# Minibinder design against the C2 domain of human 1-phosphatidylinositol 4,5-bisphosphate phosphodiesterase delta-3

Target sequence: RQPDSTFDPEYPGPPRTTLSIQVLTAQQLPKLNAEKPHSIVDPLVRIEIHGVPADCARQETDYVLNNGFNPRWGQTLQFQLRAPELALVRFVVEDYDATSPNDFVGQFTLPLSSLKQGYRHIHLLS

Starting minibinder: QSPYLFPLPDGGSPASIMFAFYRDENPEERRAALYANAKDLPPEQRAEALEAAREDGIDLDDL

Folding the sequences together gives this model.
């Protein structure tokens, strides 16, 4: 018999793809803190790769102070993937807090295979 | 078609993120793709993309 033909997620082979994601801006982030209705978020964006174990990763931007309407980051995050065809990309926006855990603002998840190259605009889900 | 905007999904909020996405084996190909893609954006989004490109060290005004 030939060697096992089944894919093994622990041995996916060498990195085949570099993802570069430049997080540009967001628009109209909701206020999620009912106890502080006049507070303004300090948003950051976390990008998570979910796939074979060696590809799982997360990176995040710096936060932007006090701007929920049109924050701008301009940061590029890079990921090396061994099995890009199996990867999901999750965008998460959080409200930064120096003294307590960040609050969740919104997210969107899609297969990497569904992302076309270029400038993209996605809507967040709660 | 306009690949740079997605329709607001049912049940989604108006909140959104704009980003630039590239997958490549070669950084020069990534910069070339950003370069070519940005010129095809609608005017308001083109201005945002040009500013982002300048922040990334890419000068798209040479087109």
């Amino acid at each position: 018999r030939q060697p096992d033909s089944t894919f093994d997620p622990e041995y996916p082979g060498p990195p085949r793809t570099t993802l570069s994601i430049q997080v540009l801006t967001a628009q109209q982030l909701p206020k999620l803190n009912a106890e502080k209705p006049h507070s303004i978020v300090d948003p950051l964006v976390r990008i998570e790769i979910h796939g074979v174990p060696a590809d799982c990763a997360r990176q995040e931007t710096d936060y932007v102070l006090n701007n929920g309407f049109n924050p701008r980051w301009g940061q590029t995050l890079q990921f090396q993937l061994r099995a890009p065809e199996l990867a999901l990309v999750r965008f998460v926006v959080e409200d930064y807090d120096a003294t307590s855990p960040n609050d969740f603002v919104g997210q969107f998840t899609l297969p990497l295979s569904s992302l076309k190259q270029g400038y993209r605009h996605i809507h967040l889900l709660s | 078609q306009s690949p740079y905007l997605f329709p607001l999904p049912d049940g989604g909020s108006p909140a959104s993120i704009m980003f630039a996405f590239y997958r490549d084996e070669n950084p020069e190909e990534r910069r070339a793709a950003l370069y070519a893609n940005a010129k095809d954006l609608p005017p308001e989004q083109r201005a945002e993309a040009l500013e982002a490109a300048r922040e990334d060290g890419i000068d798209l005004d040479d087109l």

All structures and outcomes here come from computation, and none is measured by experiment.

1. S16Q ranks worse than the starting design, the first parent. In the binder's strand, S16 pairs its backbone with target Q27, hydrogen bonds to target H121 and lies against target H123. The variant cannot be placed on the target with confidence, so crowding by the longer glutamine is only a possible explanation.

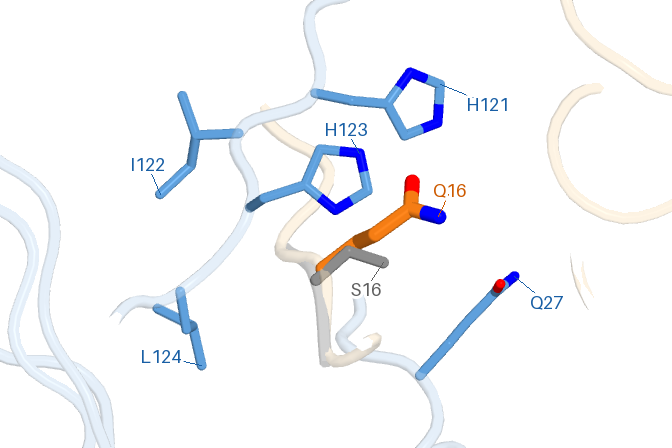
S16Q beside target Q27, H121 and H123, with the old side chain in gray, the new one in orange and target residues in blue. Here and below, any dashes link polar atoms that lie close in one sampled model; the description keeps to bonds found in a majority of the models.

2. R23W scores above the parent and takes its place. At the end of the binder's strand, arginine touches target T17 and L112 and hydrogen bonds to the L112 backbone. Tryptophan gives up that bond but keeps both neighbors and adds packing against target L19, L81, P84 and Q117. This patch is largely nonpolar, so it probably suits a broad ring better than a charged group.

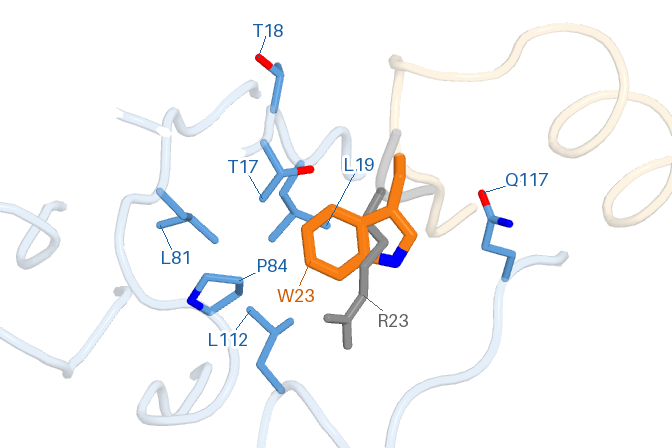
R23W among target T17, L19, L81, P84, L112 and Q117.

3. With M18F, the design is predicted to bind more tightly, and the parent becomes M18F/R23W. This strand position keeps its backbone bonds to target L24 and T25 and its packing against target L24 and H121. The ring also reaches target Y119, which suggests that a flat, rigid side chain fills the space among these residues better than flexible methionine.

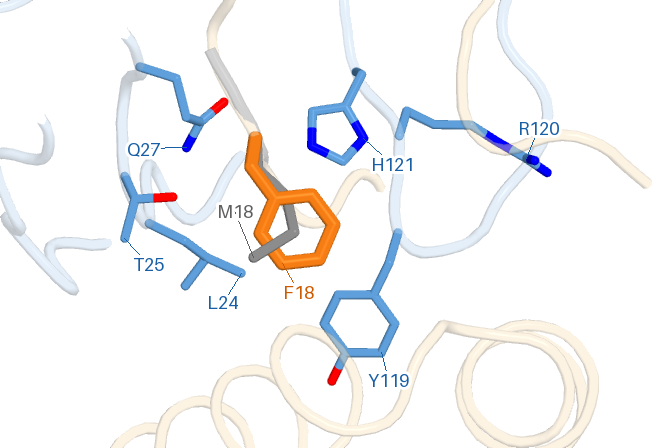
M18F with target L24, T25, Y119 and H121.

4. F19L ranks worse, and the parent stays. In the middle of the binder's strand, phenylalanine lies against target I21, F91, L115, R120 and I122. Leucine keeps the backbone pairing and picks up target V23, but no longer packs against L115 or R120. Both side chains are hydrophobic, so the ring's size and shape seem to matter.

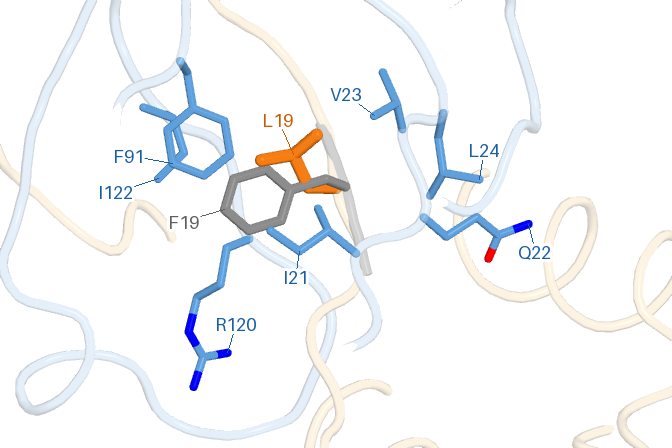
F19L among target I21, V23, F91, R120 and I122.

5. The Y22A variant is expected to be a weaker binder than the parent. Alanine preserves the strand's backbone bond to target S20 but loses the tyrosine's packing against target S20 and Q117. In the following loop, binder D24 and E25 lose hydrogen bonds to target S20 and T17, respectively. The ring may both cover this polar surface and help position the loop.

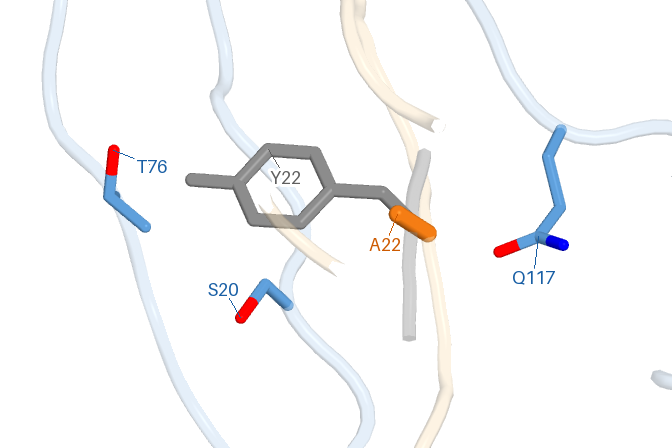
Y22A next to target S20, T76 and Q117.

6. A52H scores below the parent. In the binder's second helix, A52 rests against target L24 while its backbone hydrogen bonds to target Q22. Histidine still touches L24 but loses that bond, although binder D56 gains one to Q22. A small side chain probably lets the helix sit closer to the target's strand.

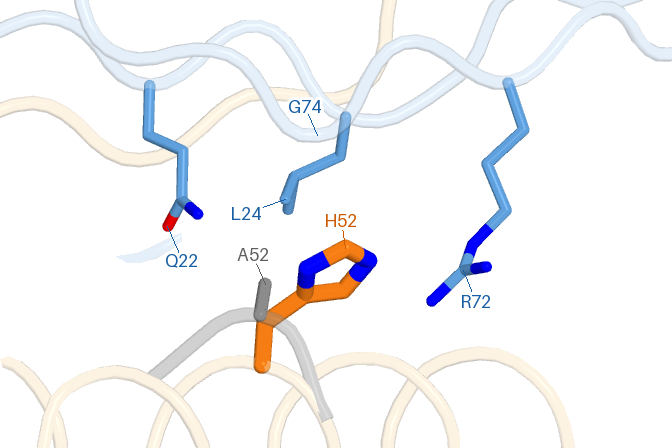
A52H near target Q22, L24, R72 and G74.

7. The I17A swap gives a design predicted to bind more weakly. From the binder's strand, isoleucine reaches into a hydrophobic cluster of target F91, V93, I122 and L124. Alanine keeps the backbone bond to I122 but packs only against target A26. A methyl group likely leaves the cluster underfilled, which backbone pairing cannot make up for.

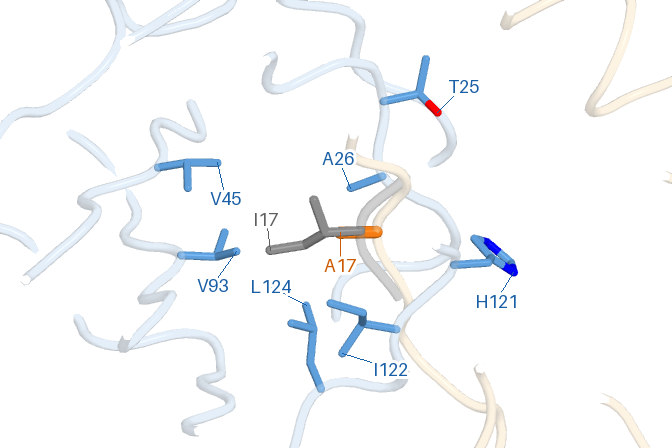
I17A with target A26, V93, I122 and L124.

8. D56L ranks far worse than the parent. The aspartate, in the binder's second helix, hydrogen bonds to target T76, which a leucine side chain cannot do. The site may need a polar group, but the variant has no reliable modelled placement, so there are no new contacts to test that idea against.

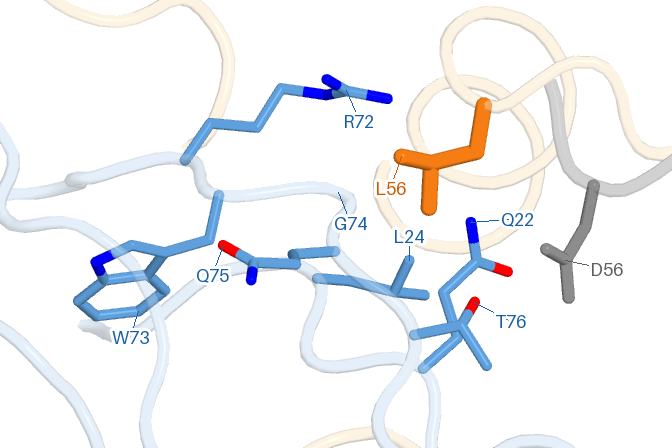
D56L, with the variant overlaid on the parent's pose, near target Q22, R72 and T76.

9. N37D scores far above the parent and is carried forward, giving M18F/R23W/N37D. In the binder's first helix, both asparagine and aspartate touch target Y119 and hydrogen bond to its backbone, while only asparagine touches target G118. Elsewhere, binder A52 and D56 gain contacts with target Q22, and the binder's N-terminal loop loses some of its own. A carboxylate may accept the backbone bond more strongly or suit the positive charge of nearby target R120, but the contacts alone do not explain so large a gain.

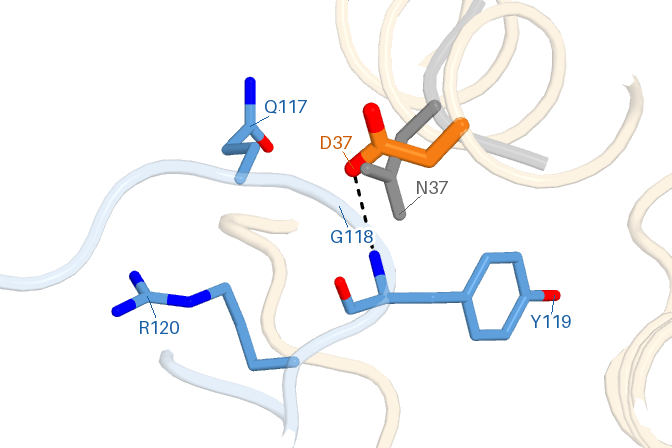
N37D beside target Q117, G118, Y119 and R120.

10. A33Q is expected to make a much weaker binder than the new parent. This first-helix position touches target Q117 before and after the swap. The changes lie elsewhere: binder W23 loses target L81 and binder D24 stops packing against target T18, while binder E51 and E55 form salt bridges with target R72. The longer side chain may nudge the binder out of its fit.

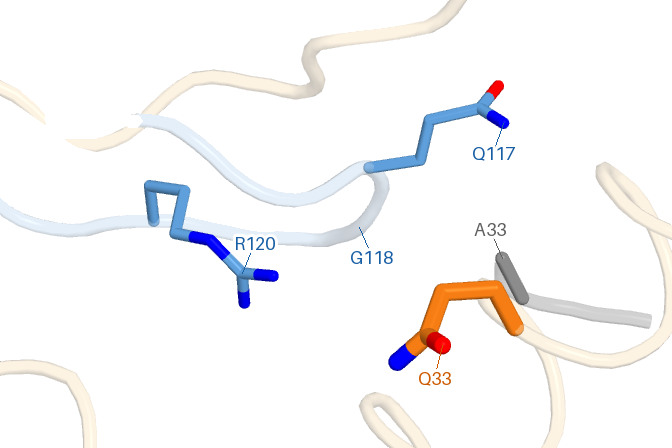
A33Q with target Q117, G118 and R120.

11. E25L scores far below the parent. In the loop after the binder's strand, glutamate hydrogen bonds to target T17 and to the backbone of target T18. Leucine makes neither bond and lies against target Q117 instead. Binder D24 picks up a bond to the T18 backbone, but binder W23 loses target L81 and P84. The glutamate's bonds therefore seem to help seat the end of the strand.

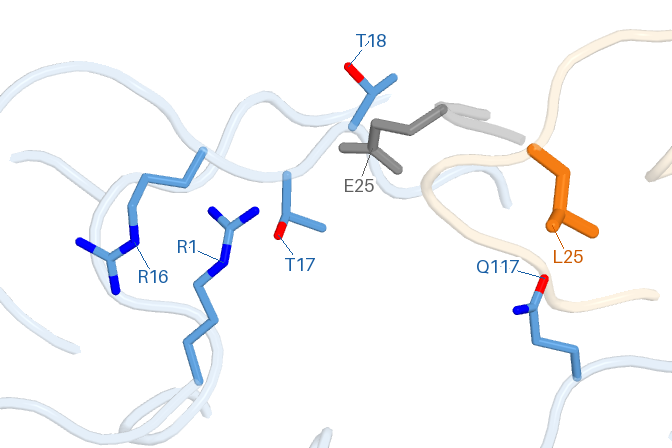
E25L near target R16, T17, T18 and Q117.

12. The F18Y variant is predicted to bind far more weakly. The strand's backbone bonds at this position survive, but the ring leaves target L24 and Y119 for target T25 and Q27, while still touching target H121. Tyrosine differs only by a hydroxyl, which is costly to bury without a partner and may not fit where phenylalanine sits.

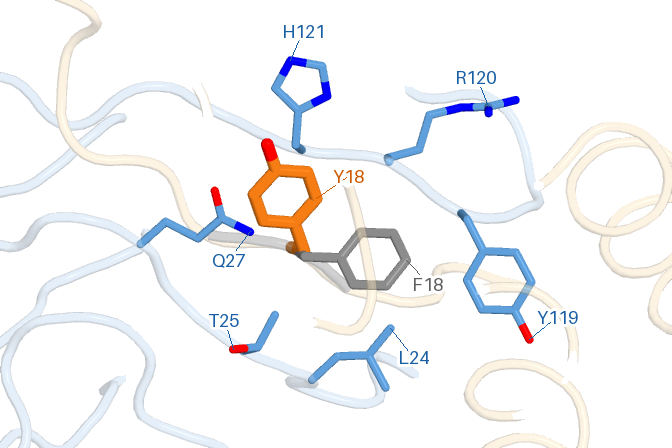
F18Y among target L24, T25, Q27, Y119 and H121.

13. L34M ranks far worse. Leucine in the binder's first helix covers target G118 and Y119, whereas methionine touches only Y119. Binder W23 also loses target L81, and binder D24 loses its hydrogen bonds to target S20 and Q78. The branched shape of leucine may brace the helix in a way that a linear side chain of similar size does not.

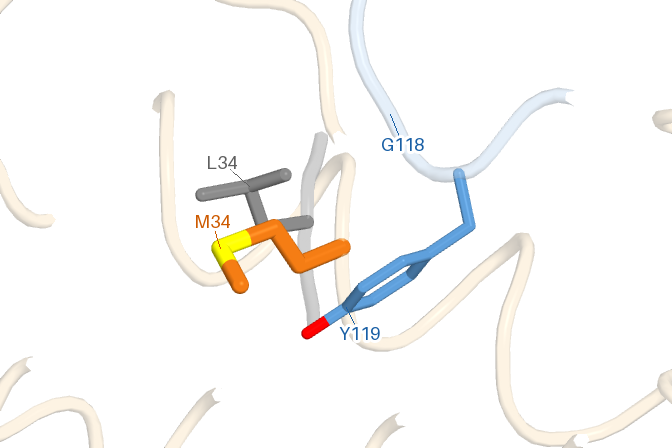
L34M beside target G118 and Y119.

14. Y4F scores about level with the parent and is not kept. In the binder's N-terminal loop, tyrosine lies against target K116 and R120, and phenylalanine moves to target H121. Neither the hydroxyl nor the exact resting place of this ring appears to matter much.

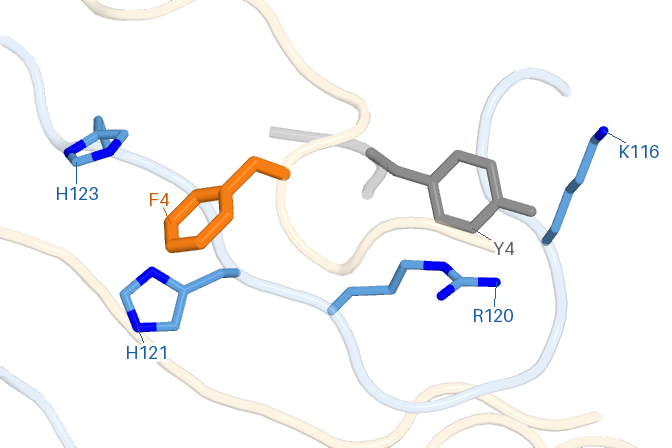
Y4F with target K116, R120, H121 and H123.

15. With W23Q, the design is expected to be a far weaker binder. At the strand's end, glutamine hydrogen bonds to target T17, touches target L19 and keeps the backbone's bond to target Q117. It gives up the tryptophan's packing against target L81, P84, L112 and Q117. The new polar bond seems a poor trade for covering that mostly hydrophobic patch.

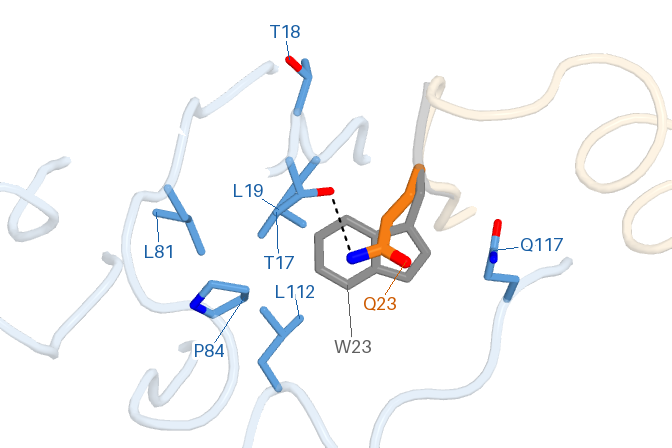
W23Q among target T17, L19, L81, P84 and L112.

16. W23S ranks worse than the parent. Serine retains only the bond from its backbone to target Q117, and all the ring's packing disappears, again pointing to the value of a large aromatic side chain here. The contacts do not explain why serine costs less than glutamine.

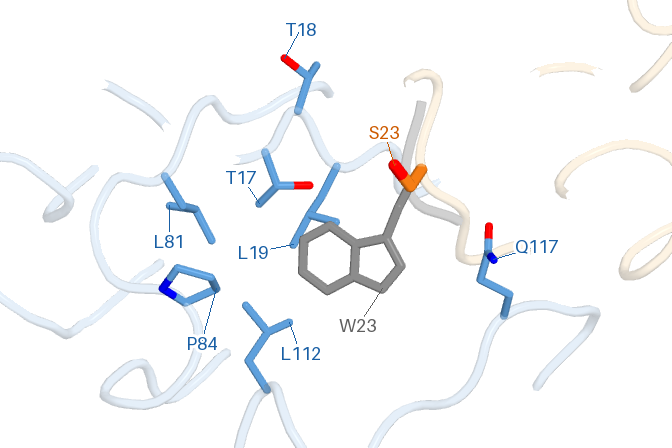
W23S with target L19, L81, P84, L112 and Q117.

17. The A33H variant scores far below the parent. Histidine in the first helix touches target Q117, as alanine does, but binder W23 loses target L81 and binder E25 loses its hydrogen bond to target T17. Both glutamine and histidine at position 33 disturb contacts around the strand's end, which suggests there is little room for more than alanine.

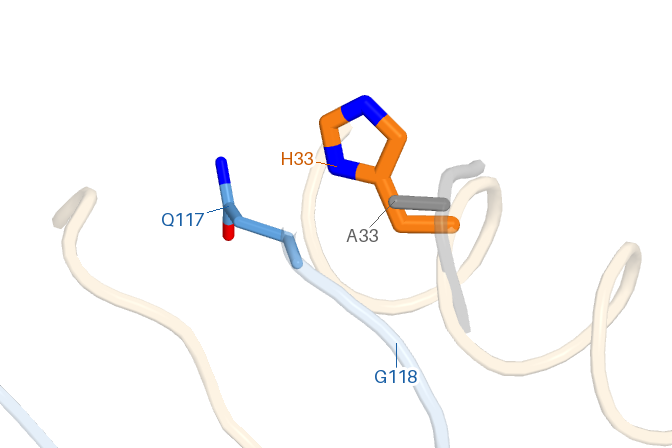
A33H next to target Q117 and G118.

18. F19E yields a variant predicted to bind much more weakly. Glutamate keeps the strand's backbone bond and the same neighbors, target I21, F91, R120 and I122, though binder I17 and F21 lose some packing. The likely cost is burying a negative charge in a mostly nonpolar site, with no salt bridge to R120 to offset it.

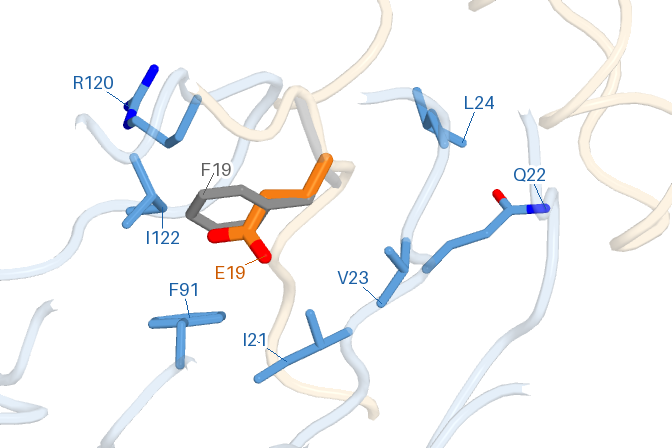
F19E among target I21, F91, R120 and I122.

The best design overall is M18F/R23W/N37D, which ranks far better than the start and has a confidently predicted interface.

Final sequence: QSPYLFPLPDGGSPASIFFAFYWDENPEERRAALYADAKDLPPEQRAEALEAAREDGIDLDDL

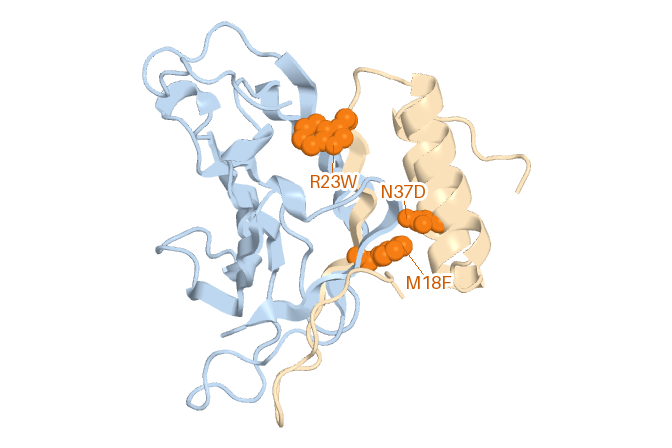
The final complex, with the target in pale blue, the binder in pale orange and the side chains that differ from the start as orange spheres.

For this target, the predictions favor a binder strand that pairs its backbone with two target segments, T18 to Q27 and G118 to L124, and carries large hydrophobic side chains. Isoleucine suits binder position 17 and phenylalanine position 19, both against the cluster around target F91. Position 18 does best with phenylalanine between target L24 and Y119, position 22 with tyrosine over target S20 and Q117, and position 23 with tryptophan on the patch of target L19, L81, P84 and L112.

Around the strand, the predictions favor acidic hydrogen-bonding groups: binder E25 at target T17 and T18, binder D37 at the backbone of target Y119, and binder D56 at target Q22 and T76. They also favor keeping the binder's small S16, A33 and A52 and its branched L34, while position 4 accepts either tyrosine or phenylalanine. The swaps they disfavor shrink the strand's large side chains, add a hydroxyl at 18 or a negative charge at 19, enlarge the small residues, or replace the acids at 25 and 56 with leucine.